User: A methionine on a helix, beside a strand bearing two phenylalanines, marks the site on this thioesterase from Gammaproteobacteria.

Target: MSLKDAGQIETVIRRNVGSPGQPAFRVLAVGSAHADICLPYDEGMTRLGDTISGPVLMTAADAAMYAAIIAHVPDGEYAVTSHFNIDFLRRPKAADVLARATLLRVGRRTVTCRVELFSQDFDTLVAHVTGAYARMNTATSGTV

Starting minibinder: SRIEPMPVTINITFDPDASAEELKERAESYAKALVSSYKRAKLVSAEPDASGRTVTVAGLYSV

Computed backbone of the complex, before any changes:
Amino acid sequence: MSLKDAGQIETVIRRNVGSPGQPAFRVLAVGSAHADICLPYDEGMTRLGDTISGPVLMTAADAAMYAAIIAHVPDGEYAVTSHFNIDFLRRPKAADVLARATLLRVGRRTVTCRVELFSQDFDTLVAHVTGAYARMNTATSGTV
Amino acid sequence: SRIEPMPVTINITFDPDASAEELKERAESYAKALVSSYKRAKLVSAEPDASGRTVTVAGLYSV
């Protein structure tokens, strides 16, 4: 089943990456091979100097890649992160975190993505991510 | 038969504002936060590069 509705994808993400009461990601858009998400600001997201902490940025990027993957890749909800490269580029203000994930390649075993992370709006780039998800084989285990 | 452990690699490049040793500790903490949401990976090593700005953190999924 192809999930193209941002609301449906948002529901799947909230079910699979959090529990009731967890901070909620919002899916802003799902287009051809990409997804835009927002992590609304909460003061618990900041660290020293009133900037968004690195772990929060990394989690937002991972959620954005996941959203793009479940929207476009069969059985994408079972894929797991195998590679994650992040460059922290600017200090992110205490504001909403926006993530734009783009699928670069959907291979048999691997999905390769990039994520652009922004502070407040899609103008100020604060981090850049390249990542890969390993697609899980849902068949019984074979010979190694 | 058992599923073999699968590797995960996390590379973090910082804007330089701290020593390589401090960045190594920070990278370990960041990588742990990321993989703990899945509770399936253990971190094995963290190695700064020659510049001291990029730390490679290696882990293995136990499943």

How do they fit together?

Expert: Every structure and outcome here is predicted by a model, with no binding measured. The binder's first strand pairs with the target's backbone at Ser82, Phe84, Ile86 and Phe88. Binder Ile12, Tyr30 and Leu34 gather around that methionine, target Met58, while binder Tyr61 lies against target Val80 and Thr81. Each round is compared with the parent, the best design so far.

User: The first round makes T9Y and F14L. Would the binder lose grip?

Expert: Yes, its predicted grip loosens. In the parent, Thr9 pairs with the target strand and rests on its His83, and Phe14 meets target Phe88. The variant has no reliable pose, so the contacts cannot show which mutation is responsible.

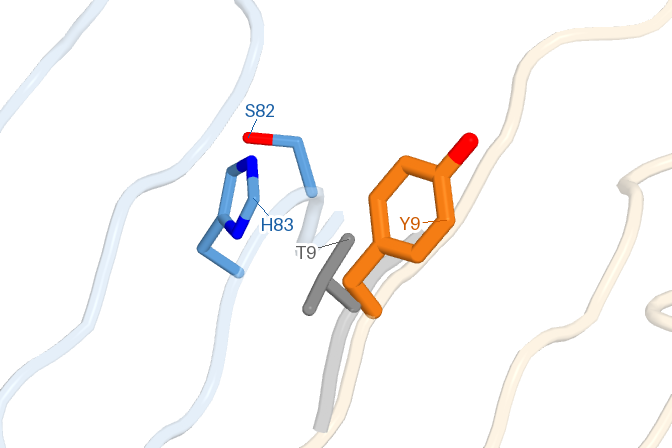
T9Y beside target Ser82 and His83, with the old side chain gray, the new one orange and target residues blue. Dashes in these pictures mark polar contacts in a single prediction; the text follows the consensus of the predictions, so the two can differ.

User: Is S1R with T9W harmful or helpful?

Expert: Neither, by prediction, so the parent stays. Binder Trp9 keeps threonine's backbone hydrogen bonds to target Ser82 and Phe84 and its contact with His83. Binder Ser1 only grazes the target, and Arg1 finds no lasting partner.

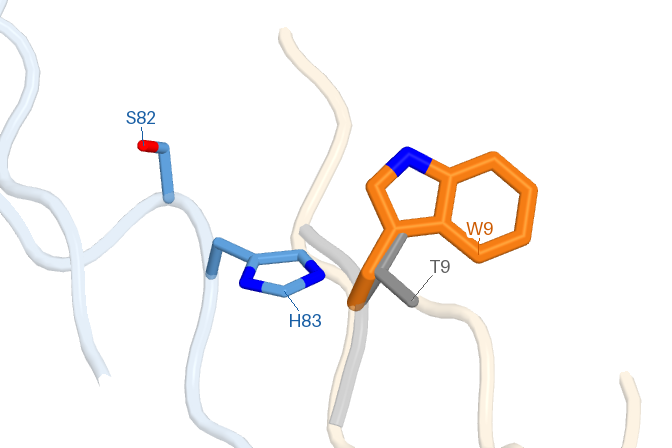
T9W beside target Ser82 and His83.

User: Would you keep or drop E4G with T13P?

Expert: Drop it; predicted binding suffers badly, and no dependable pose emerges. Binder Glu4 has no steady contact, but Thr13 pairs with target Ile86 and Phe88 and hydrogen-bonds to Asp87. Proline lacks a backbone NH, so it plausibly disrupts the pairing.

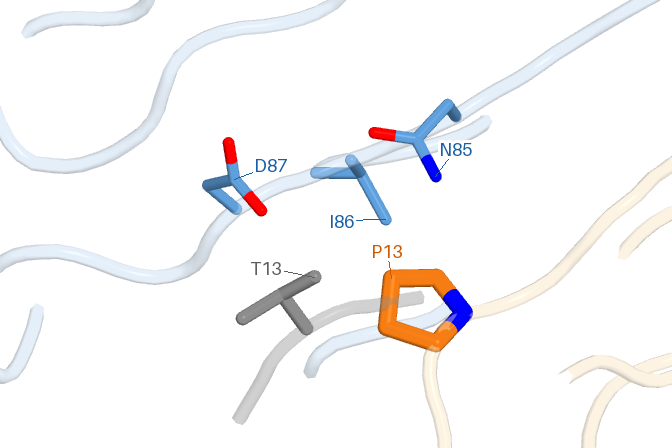
T13P with target Asn85, Ile86 and Asp87.

User: Would Y30F with Y61R loosen the grip?

Expert: Yes, greatly, in the model. Binder Tyr30 sits against target Gly54, Pro55, Met58 and Phe88, and Tyr61 hydrogen-bonds to the backbone of target Thr81. The variant cannot be placed confidently, and either the lost hydroxyl at 30 or the lost ring at 61 could matter.

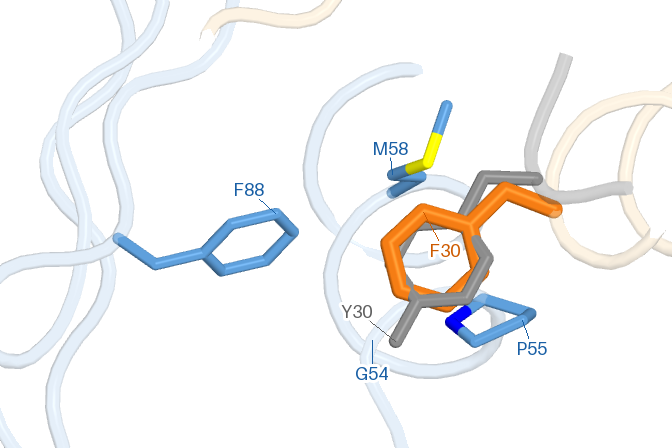
Y30F with target Gly54, Pro55, Met58 and Phe88.

User: Does V8N with I12E hurt or help?

Expert: It is predicted to hurt severely, leaving the pose uncertain. Binder Val8 touches target Ser82, and Ile12 nestles among target Met58, Ile86 and Phe88. Burying a charge among those nonpolar groups is probably costly, though V8N may contribute.

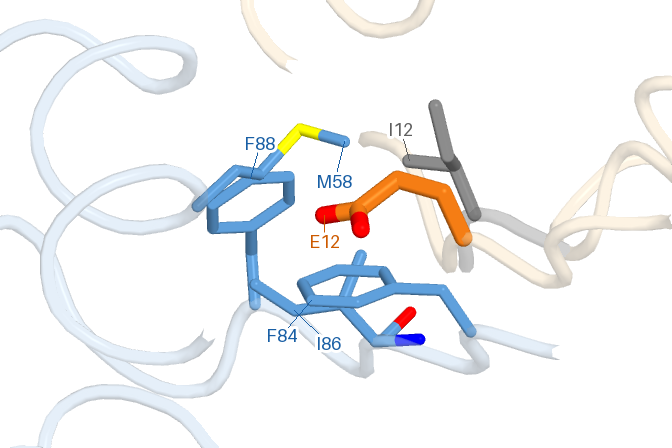
I12E laid onto the parent's pose, with target Met58, Phe84, Ile86 and Phe88.

User: Keep or drop P7R with I12M?

Expert: Keep it; predicted binding improves greatly, making this the parent. Binder Met12 meets the same residues as isoleucine, while Arg7 only brushes target Thr81 and Ser82. Elsewhere, binder Arg2 gains a hydrogen bond to the backbone of target Asn137, Met6 moves from target Met136 to Val80, and target Thr81 trades binder Tyr61 for Val8. Flexible methionine may fit the nonpolar patch better, but neither mutation is tested alone.

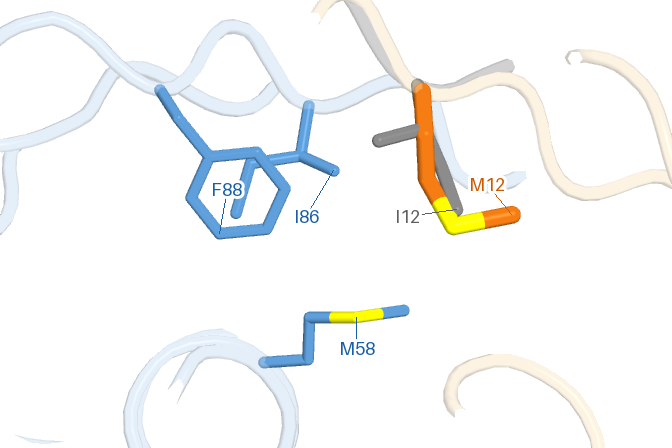
I12M with target Met58, Ile86 and Phe88.

User: Would R40K with S51K cost any grip?

Expert: Yes, the modelled grip loosens sharply. Binder Arg40 forms a salt bridge with target Glu77, hydrogen-bonds to Asn16 and leans on Tyr78. Lys40 holds none of these, and the pose shifts. Position 51 has no steady contact either way, which suggests that arginine's broad guanidinium group supplies something charge alone cannot.

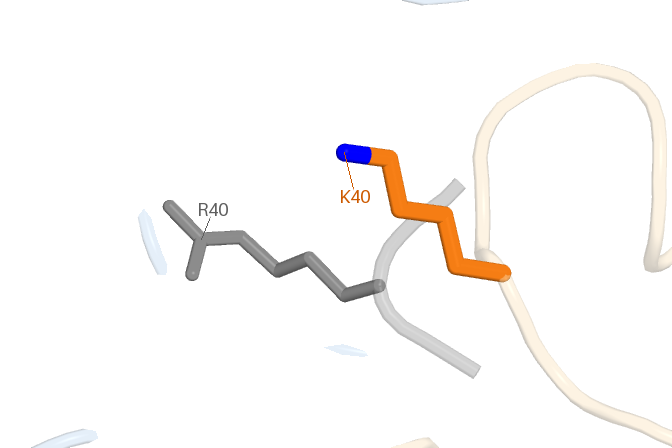
R40K, with the old binder laid onto the new pose and no target residue near enough to draw.

User: Is N11K harmful or helpful?

Expert: Neither, the prediction suggests, and the parent stays. Binder Lys11 loses asparagine's hydrogen bond to target Asn85 but still touches it, and backbone pairing with Phe84 and Ile86 persists. That side-chain bond seems dispensable.

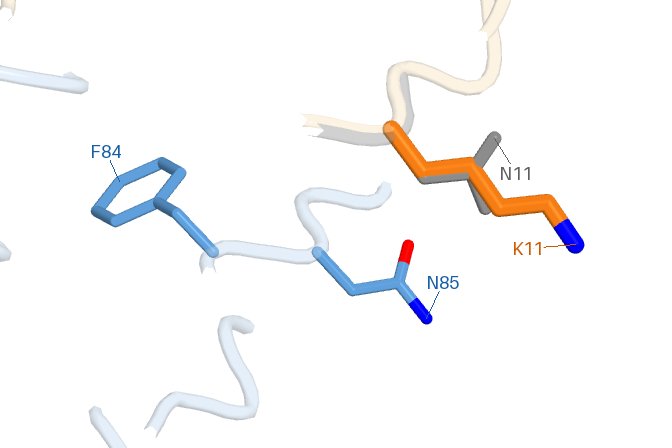
N11K with target Phe84 and Asn85.

User: Would you keep D17L with Y30Q?

Expert: Drop it; computed binding falls steeply, with no trustworthy pose. Binder Asp17 has no steady partner in this parent, so the likelier cause is replacing the Tyr30 ring with a polar amide against target Pro55, Met58 and Phe88.

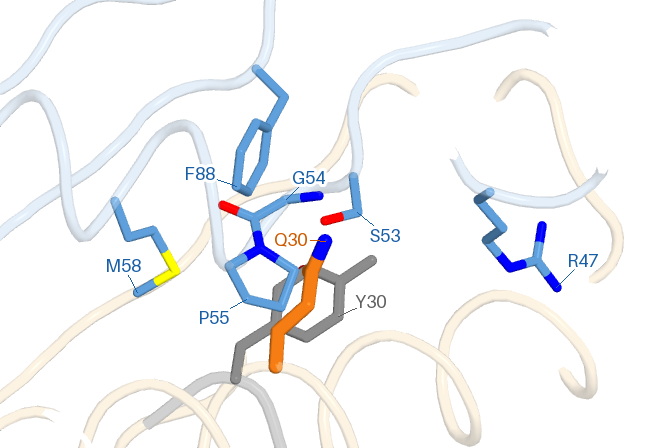
Y30Q with target Arg47, Ser53, Gly54, Pro55, Met58 and Phe88.

User: Would Y30W alone lose grip?

Expert: No, the predicted grip stays about the same, and so the parent is unchanged. Like tyrosine, binder Trp30 covers target Gly54, Pro55, Met58 and Phe88. The patch apparently has room for a larger ring.

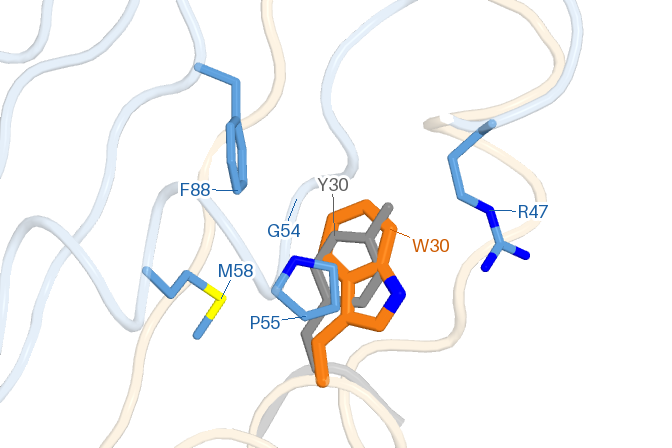
Y30W with target Arg47, Gly54, Pro55, Met58 and Phe88.

User: Is Y30D with Y38R harmful or helpful?

Expert: Very harmful, in the model. Binder Asp30 gains a salt bridge with target Arg47 but loses Gly54 and Phe88. Binder Tyr38 lies against and hydrogen-bonds to target Asp62 and Thr81; Arg38 instead forms a salt bridge with Asp62 and bonds to Thr81 and the Ala79 backbone. The new charge pairs seemingly cannot repay the lost aromatic packing.

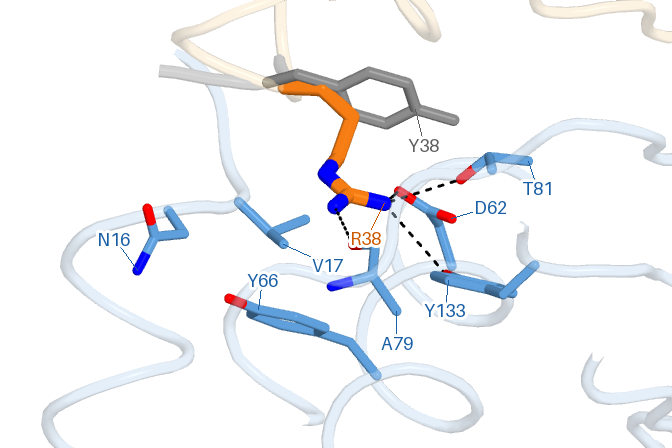
Y38R with target Asn16, Val17, Asp62, Tyr66, Ala79, Thr81 and Tyr133.

User: Keep or drop A33Q with Y61W?

Expert: Drop it; expected binding suffers greatly. Binder Gln33 touches target Pro55 as alanine does. The parent's Tyr61 hydrogen-bonds to the backbone of target Tyr78 and Ala79, whereas Trp61 gives up those bonds and settles by Val80 and Thr81. Losing the tyrosine hydroxyl may matter, though added bulk at 33 could too.

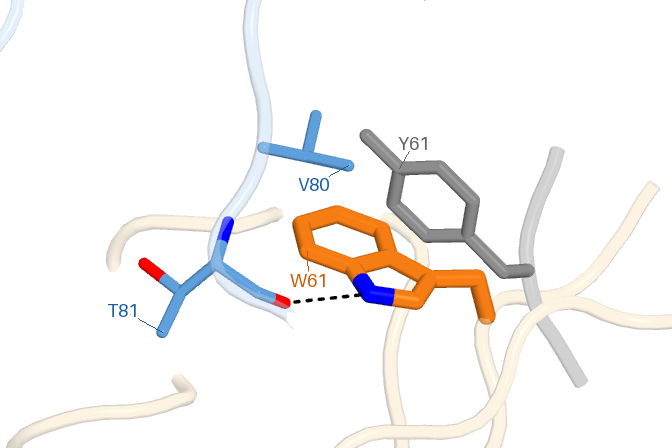
Y61W with target Val80 and Thr81, the old binder laid onto the new pose.

User: Would V8N with Y30W weaken the grip?

Expert: Yes, the predicted grip weakens drastically, and the pose is unresolved. Y30W alone is neutral on this parent, which points to V8N. Binder Val8 rests on target Thr81 and Ser82, and asparagine, more polar and less suited to strands, may unsettle that stretch.

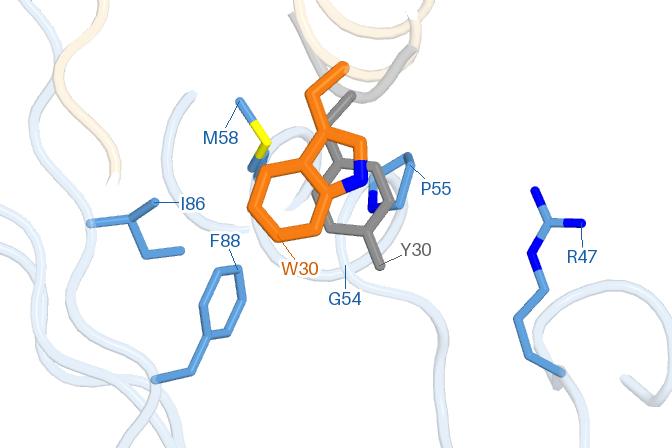
Y30W with target Arg47, Gly54, Pro55, Met58, Ile86 and Phe88.

User: Does T13W with R40S hurt or help?

Expert: It hurts badly, by prediction, and yields no reliable pose. Serine is probably too short to replace binder Arg40 at target Asn16, Glu77 and Tyr78. Tryptophan also adds bulk where binder Thr13 bonds to target Asp87, so either mutation could be responsible.

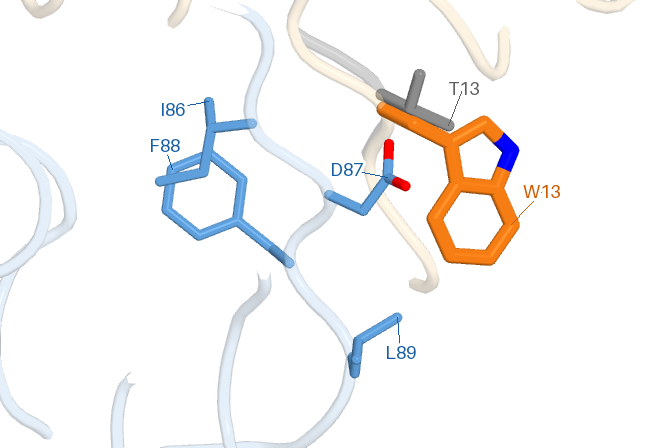
T13W with target Ile86, Asp87, Phe88 and Leu89.

User: Would you keep or drop T13N?

Expert: Keep it; predicted binding improves, and it becomes the parent. Binder Asn13 retains threonine's pairing with target Ile86 and Phe88 and its hydrogen bond to Asp87. The gain belongs to this mutation, but the contacts don't explain it.

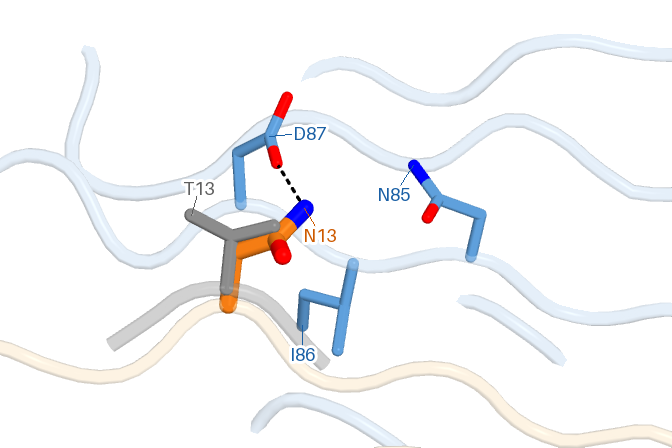
T13N with target Asn85, Ile86 and Asp87.

User: Would N13Y with Y30V lose grip?

Expert: Yes, a great deal in the model, which finds no convincing pose. Tyrosine may fit poorly where binder Asn13 bonds to target Asp87, and valine probably cannot span the patch that binder Tyr30 covers. This round cannot separate the two.

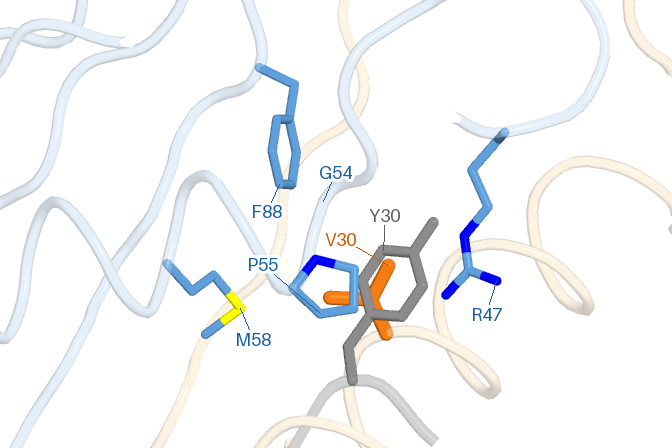
Y30V with target Arg47, Gly54, Pro55, Met58 and Phe88.

User: Is M12F with N13D harmful or helpful?

Expert: Harmful, as computed. The pose shifts, and binder Phe12 meets target Phe88 instead of methionine's partners, Met58 and Ile86. Binder Asp13 loses the pairing with target Ile86 and sits near the equally negative Asp87. Repulsion and a poorly fitting ring are both plausible causes.

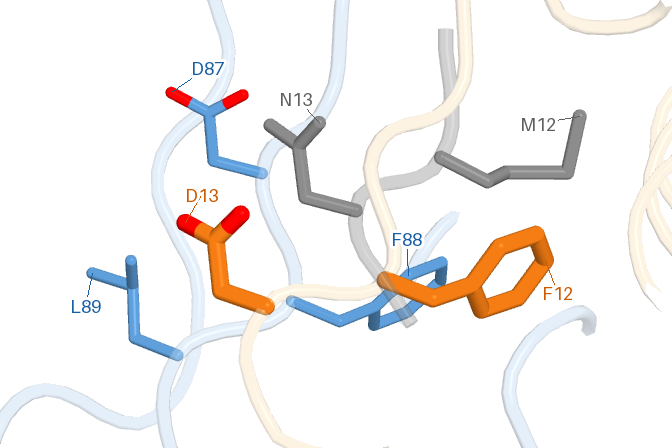
N13D and M12F with target Asp87, Phe88 and Leu89, the old binder laid onto the new pose.

User: Keep or drop D15E with Y30W?

Expert: Keep it; modelled binding improves, giving a new parent. Binder Trp30 covers the same patch as tyrosine, Glu15 loses aspartate's faint touch on target Phe88, and Asn13 loses its backbone bond to that residue. These contacts don't account for the gain. Y30W is neutral on an earlier parent, so D15E or the combination may be responsible.

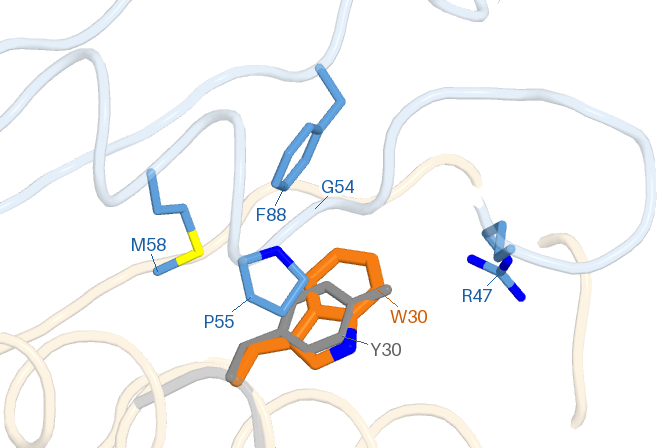
Y30W with target Arg47, Gly54, Pro55, Met58 and Phe88.

User: Which design comes out best?

Expert: The one carrying P7R, I12M, T13N, D15E and Y30W. It is predicted to bind far better than the start, with a confidently modelled interface.

Final design: SRIEPMRVTINMNFEPDASAEELKERAESWAKALVSSYKRAKLVSAEPDASGRTVTVAGLYSV

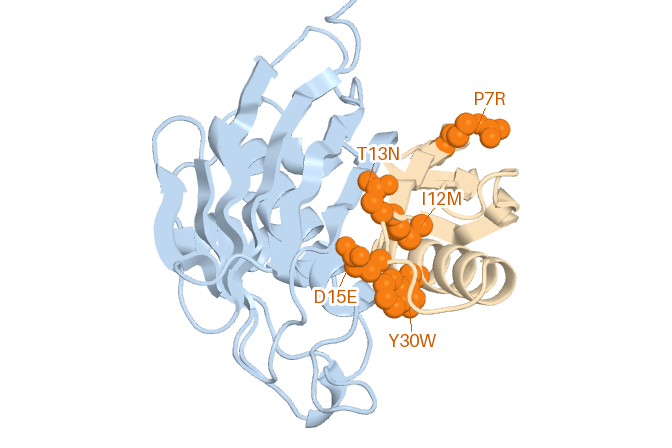
The whole final complex, with the target pale blue, the binder pale orange and side chains that differ from the start as orange spheres.

User: What does this target want from a binder?

Expert: The predictions favor a binder strand paired along target Ser82 to Ile86, with valine at 8, a flexible nonpolar methionine at 12 against target Met58, and a small, neutral hydrogen-bonding residue at 13, preferably asparagine, beside target Asp87. Binder positions 9 and 11 seem to work mainly through the backbone, tolerating tryptophan and lysine respectively.

They also favor tyrosine or tryptophan at binder position 30, over target Pro55, Met58 and Phe88. Binder Tyr38 by target Asp62, Arg40 by target Glu77 and Tyr61 by target Tyr78 look worth preserving, though each is changed only alongside another mutation. With that same caution, the predictions disfavor asparagine at 8, negative charge at 12 or 13, proline or large rings at 13, and small or polar replacements for the ring at 30, even when they add a salt bridge.